Interviewer: The target is a DUF6980 domain-containing protein from Eubacteriales, possibly a single domain of it: MMTFCCEDMKNNINTNCCEHNEKFQCSDSLIYYDLIFDEYGLIVHDGGNSYILIKFCPWCGAELPESKRDKWFEELEQLGYDSPYDKEIPQKYKSDKWYR

The starting binder is a nanobody: DVQLVESGGGLVQPGGSLRLSCAYSGSIRYIRPMDWYRQAPGKERELVAGIGYNIAKDADSTNYADSVKGRFTISRDSAKNTVYLQMNSLKPEDTAVYYCNAAVYRRGSVKNYWGQGTQVTVSS

Where do they meet?

Designer: Numbering each chain sequentially, the binder's CDR3 pairs its backbone with the target strand Y51 to L53 and hydrogen-bonds to the loop D46 to S50. CDR2 lies against a largely hydrophobic patch around the target's W72, and CDR1 reaches the target's F24, N49, Y51 and F73. All structures and verdicts on binding here come from computation, not measurement.

Interviewer: What does R to G at position 32 do?

Designer: The design ranks lower. In CDR1, R32 rests against the target's F24 and Y51. Glycine has no side chain to cover those rings, which probably explains the loss. The binder also repositions, and its I55 leaves the target's Y85.

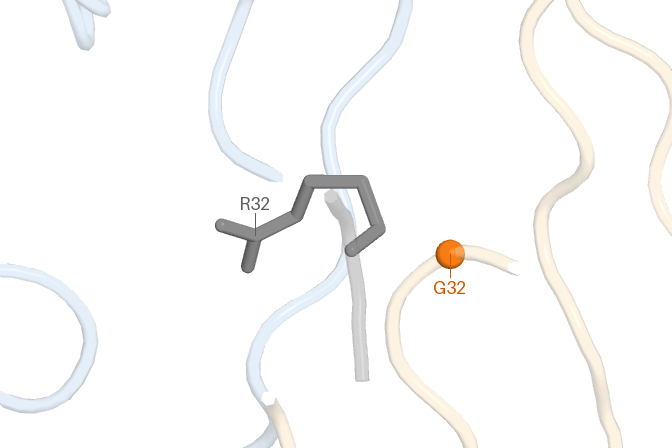
R to G at position 32, with no target residue near enough to draw; close-ups show old side chains in gray, new ones in orange and target residues in blue. Throughout, dashed lines are the polar contacts of just the one model drawn; the discussion ignores those that don't recur across predictions.

Interviewer: And Y to S at position 105, in CDR3?

Designer: The ranking is essentially unchanged, so the starting design remains the current lead. Tyrosine lies against the target's L53 and R69, while serine touches L53 and Y51 and hydrogen-bonds to the Y51 backbone. The binder resettles, its R29 and Y30 engaging the target's D70 while its V110 loses the target's Y51. Gains and losses seem to cancel.

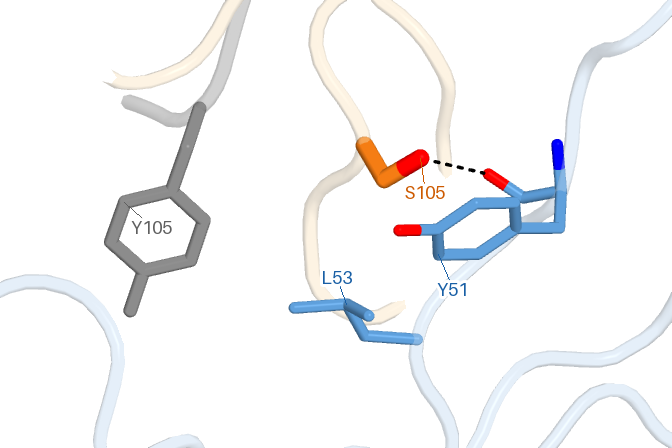
Y to S at position 105, with the target's Y51 and L53.

Interviewer: How about R to L at position 29?

Designer: It is strongly disfavored by the calculation. This CDR1 arginine leans on the target's F73, near the acidic D70 and E77. Leucine gives no reliable binding arrangement, so I can only infer that a hydrophobic side chain is not enough here.

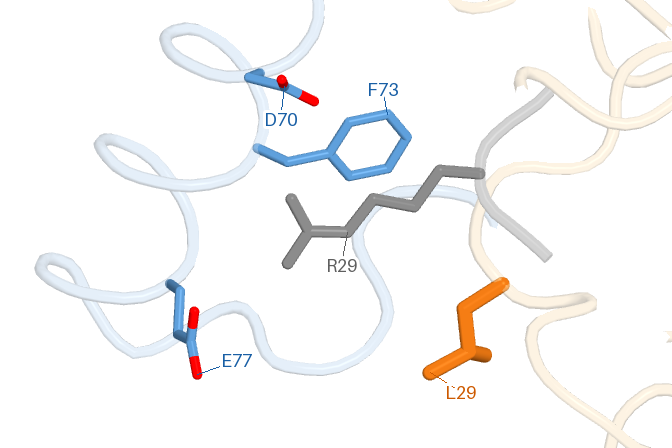
R to L at position 29, overlaid on the earlier pose with the target's D70, F73 and E77.

Interviewer: What about combining I to W at position 31, I to V at position 55 and G to R at position 108?

Designer: The modelled interface deteriorates sharply, and the binder cannot be placed with confidence. Beforehand, its I31 grazes the target's Y85, its I55 nestles among the target's I36, F37, W72, Y85 and K94, and its G108 pairs with the target's L53 backbone. Added bulk or a less filled patch could matter, but no single edit can be blamed.

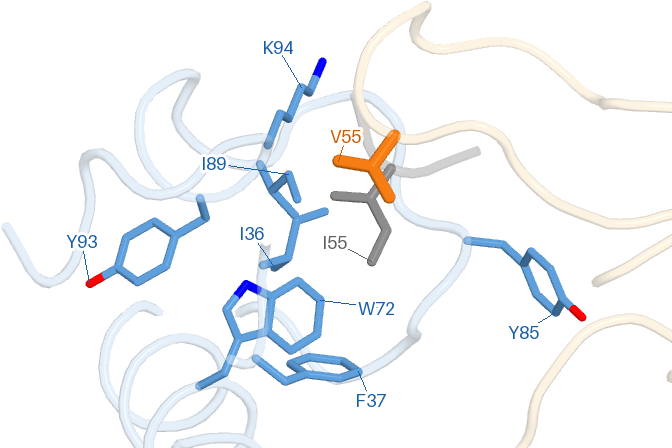
I to V at position 55, with target residues including I36, F37, W72 and Y85.

Interviewer: What happens with S to D at position 109?

Designer: That is predicted to impair binding. The CDR3 serine sits against the target's I52, and aspartate keeps no lasting contact. The binder's N112 also loses contacts with the target's G48 and N49. A larger, charged group may fit poorly beside that hydrophobic strand residue.

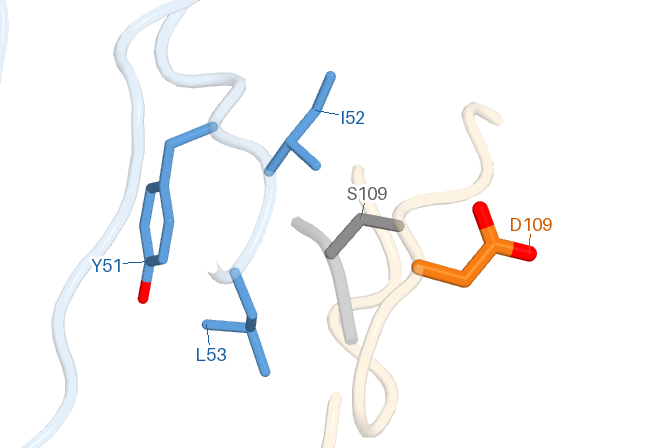
S to D at position 109, with the target's Y51, I52 and L53.

Interviewer: And R to Y at position 29?

Designer: It ranks far lower, with no dependable model of the complex. A ring might in principle replace arginine against the target's F73, but tyrosine, like leucine, lacks the positive charge that may suit the acidic surroundings.

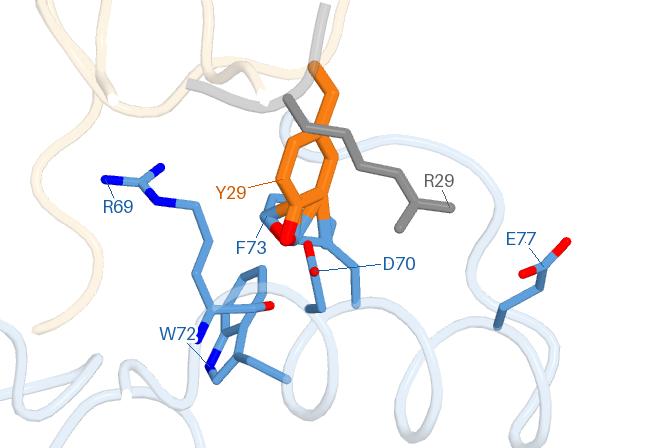
R to Y at position 29, with the target's R69, D70, W72, F73 and E77.

Interviewer: How does I to S at position 55 fare?

Designer: The calculation heavily disfavors it and finds no trustworthy placement. This lone CDR2 edit replaces the isoleucine lying against the target's I36, F37 and W72. Small, polar serine would presumably leave that greasy surface poorly covered.

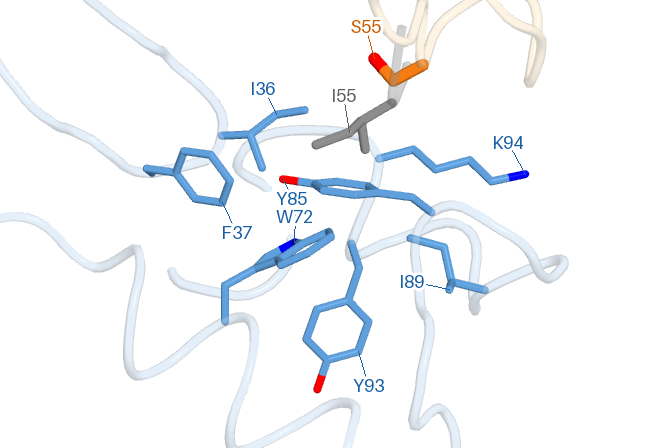
I to S at position 55, overlaid on the earlier pose with target residues including I36, F37 and W72.

Interviewer: What about R to K at position 29?

Designer: The design ranks lower, though less drastically than with leucine or tyrosine. Lysine gives up the target's F73 for a salt bridge with its E77. Positive charge therefore seems helpful, while arginine's flat guanidinium group may suit the aromatic ring better.

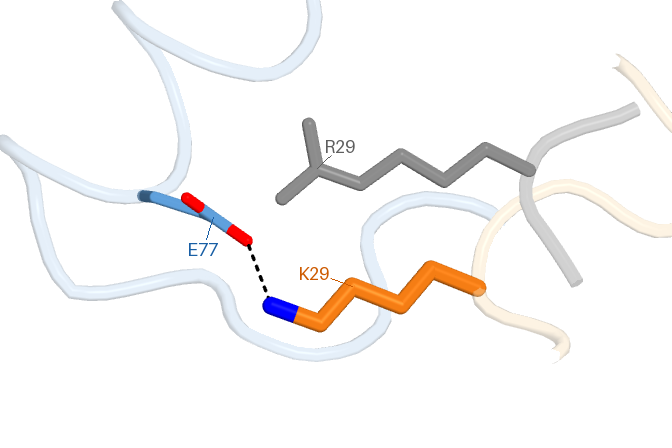
R to K at position 29, with the target's E77.

Interviewer: And I to N at position 55?

Designer: It is predicted to impair binding severely, and the binder's position becomes uncertain. Asparagine is near isoleucine in size, but its amide needs hydrogen-bond partners that the target's hydrophobic patch probably cannot supply.

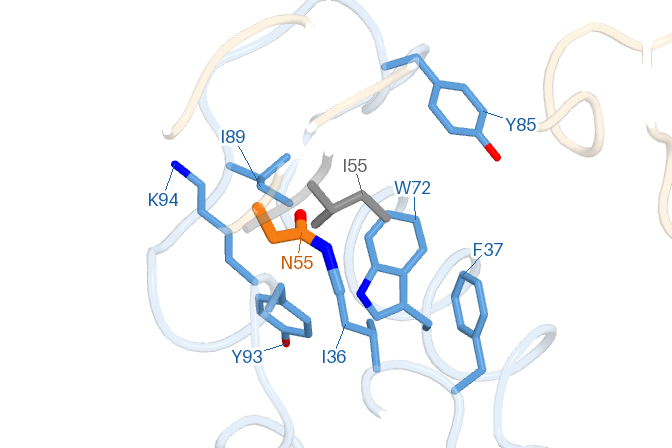
I to N at position 55, with target residues including I36, F37, W72 and Y85.

Interviewer: What does I to P at that position do?

Designer: The modelled interface deteriorates badly, again without a credible placement. Proline is nonpolar, but it is short and constrains the backbone. Together with serine and asparagine, it suggests the patch needs both hydrophobicity and isoleucine's reach.

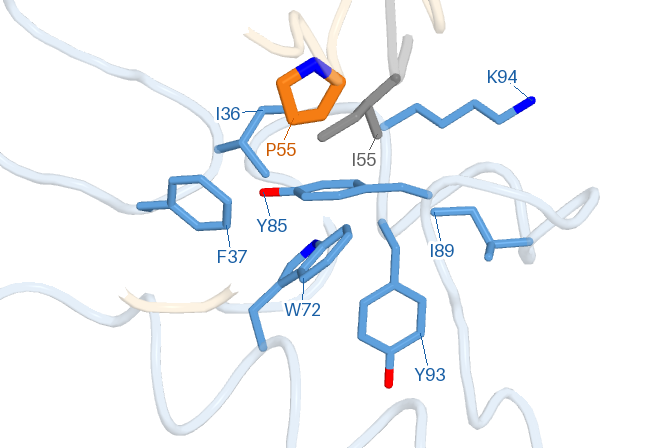
I to P at position 55, with target residues including I36, F37, W72 and Y85.

Interviewer: How about G to Q at position 108?

Designer: The modelled interface improves, and this design becomes the current lead. Both residues make the same backbone hydrogen bond with the target's L53, and the glutamine side chain adds no contact. The contacts don't explain the gain.

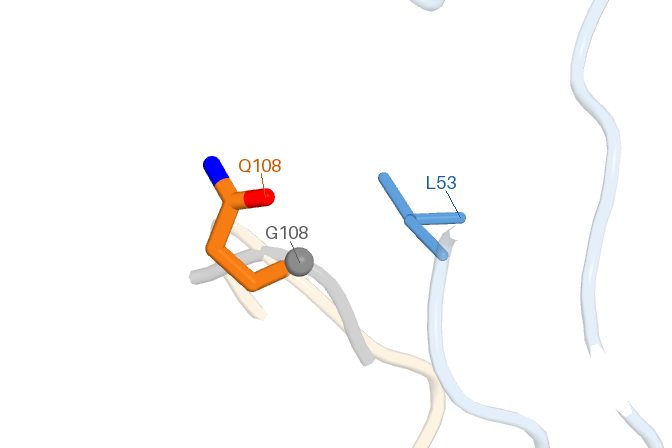
G to Q at position 108, with the target's L53.

Interviewer: What comes of D to S at position 58, Q to G at position 108 and N to D at position 112 together?

Designer: The combination ranks higher and is now the current lead, with glycine restored at 108 and still paired with the target's L53. In CDR2, S58 replaces a salt bridge to the target's K94 with a hydrogen bond, while the binder's I55 loses touch with that lysine.

In CDR3, D112 gives up asparagine's hydrogen bond to the target's D46 and sits near its like charge. However, it fits against the target's G48, N49 and S50, hydrogen-bonding to the N49 and S50 backbone and the S50 side chain. Backbone amides suit a carboxylate, which may offset the repulsion, but no edit can be credited individually.

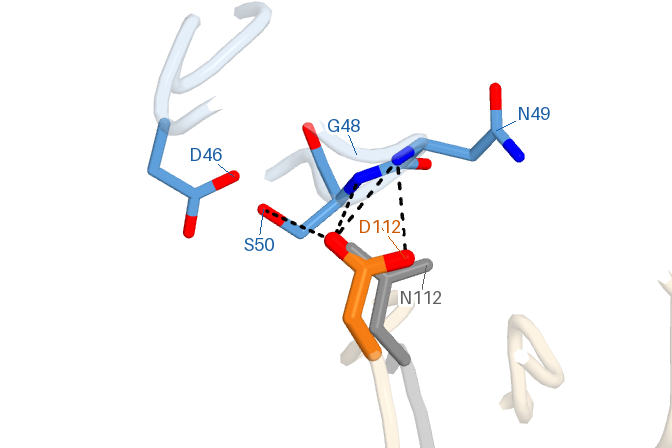
N to D at position 112, with the target's D46, G48, N49 and S50.

Interviewer: And R to P at position 107?

Designer: It is favored by the calculation and carried forward. Neither residue holds a contact with the target, but their neighbors change. The binder's Y105 moves from the target's L53 to its F37 and F73, and the backbone of the binder's R106 hydrogen-bonds to the target's R69. Proline may steady CDR3 in a better-fitting shape.

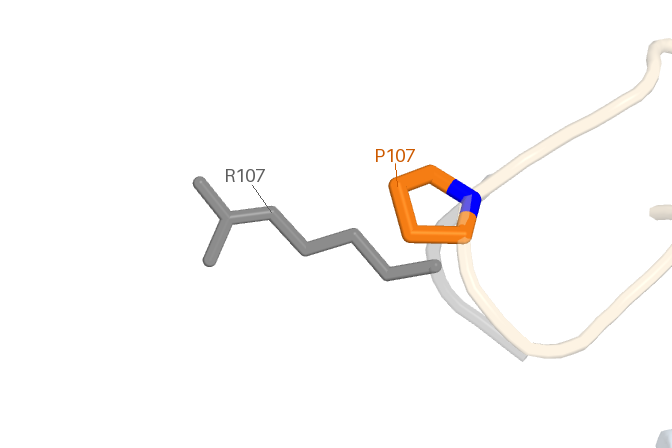
R to P at position 107, with no target residue near enough to draw.

Interviewer: What about Y to D at position 53?

Designer: The modelled interface deteriorates. This CDR2 tyrosine lies against the target's Y85 and hydrogen-bonds to its backbone. Aspartate does neither, and the binder's S58 also loses its bond to the target's K94. New contacts elsewhere apparently cannot replace the ring and its hydroxyl.

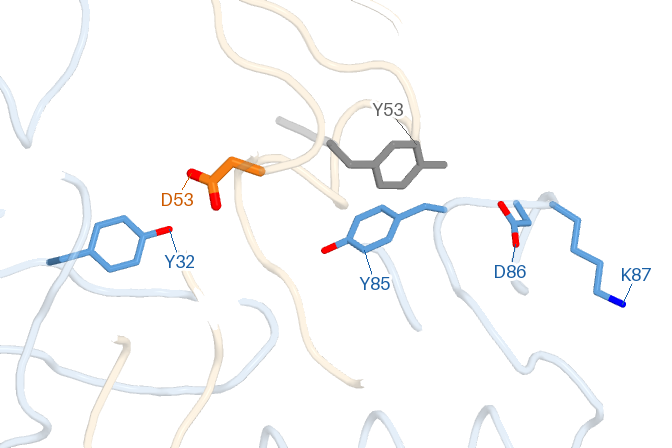
Y to D at position 53, with the target's Y32, Y85, D86 and K87.

Interviewer: How does S to L at position 109 fare?

Designer: It ranks lower. In the current lead, the serine's backbone hydrogen-bonds to the target's R69. Leucine loses that bond and only brushes the target's Y51, I52 and L53, while the binder's Y105 leaves the target's F73. Since aspartate also ranks lower, small size may be what counts here.

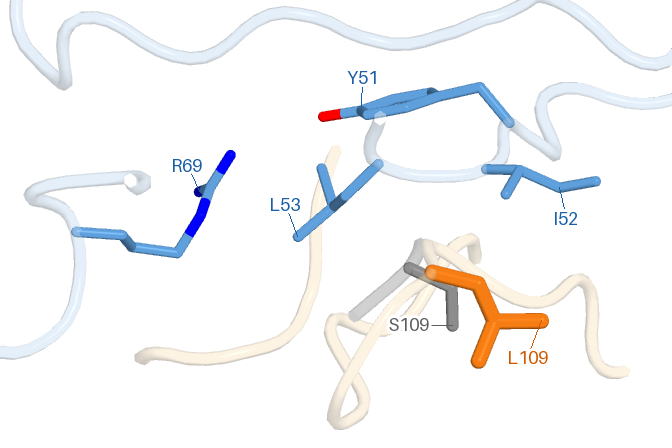
S to L at position 109, with the target's Y51, I52, L53 and R69.

Interviewer: And P to S at position 33?

Designer: That is predicted to improve binding, making it the current lead. The CDR1 proline touches the target's N49, whereas serine has no persistent contact. The binder's Y30 takes over from its R29 against the target's F73, and framework W114 meets the target's G48. The benefit looks indirect, perhaps from a freer loop backbone.

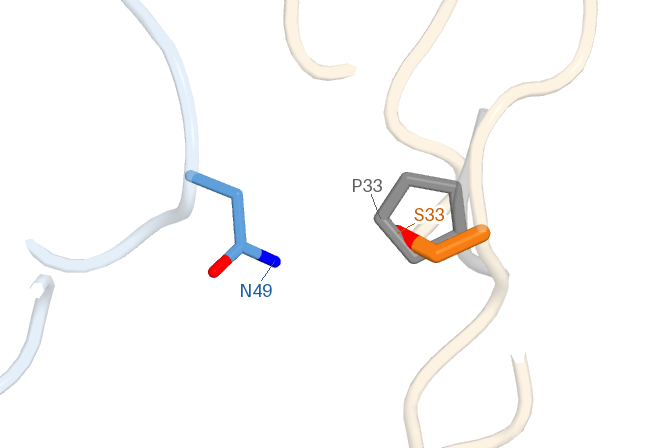
P to S at position 33, with the target's N49.

Interviewer: Which design is best overall?

Designer: That one, which ranks far higher than the start and has a confidently predicted interface. It keeps P to S at position 33, D to S at position 58, R to P at position 107 and N to D at position 112.

Its sequence is: DVQLVESGGGLVQPGGSLRLSCAYSGSIRYIRSMDWYRQAPGKERELVAGIGYNIAKSADSTNYADSVKGRFTISRDSAKNTVYLQMNSLKPEDTAVYYCNAAVYRPGSVKDYWGQGTQVTVSS

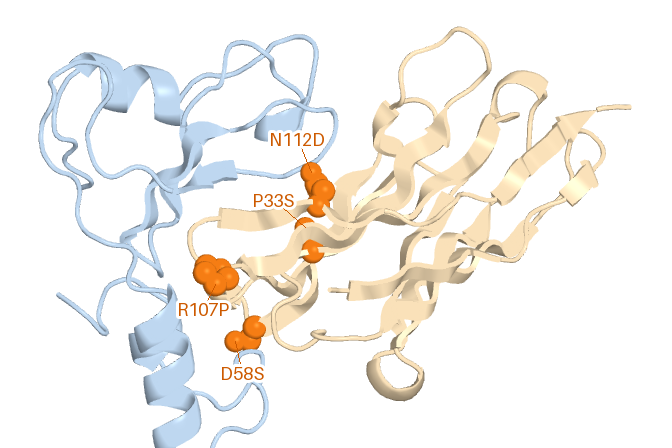
The whole final complex, with the target in pale blue, the binder in pale orange and side chains that differ from the start as orange spheres.

Interviewer: What does this target want from a binder?

Designer: The predictions favor isoleucine at binder position 55 for the target's I36, F37 and W72 patch, and tyrosine at 53 for its Y85. Along the target's strand, they favor backbone pairing from binder positions 108 and 110, with a small serine between them. The best design also hydrogen-bonds to the target's N49 and S50 loop through D112 and to its K94 through S58, and covers its F73 with Y30 and Y105, though serine at 105 is tolerated in the starting design.

Proline at binder position 107 and serine at 33 are favored, seemingly for loop shape. Arginine is preferred at 29 and 32, at least in the starting design. The predictions argue against polar residues or proline at 55, uncharged replacements at 29, glycine at 32, aspartate at 53 and larger side chains at 109.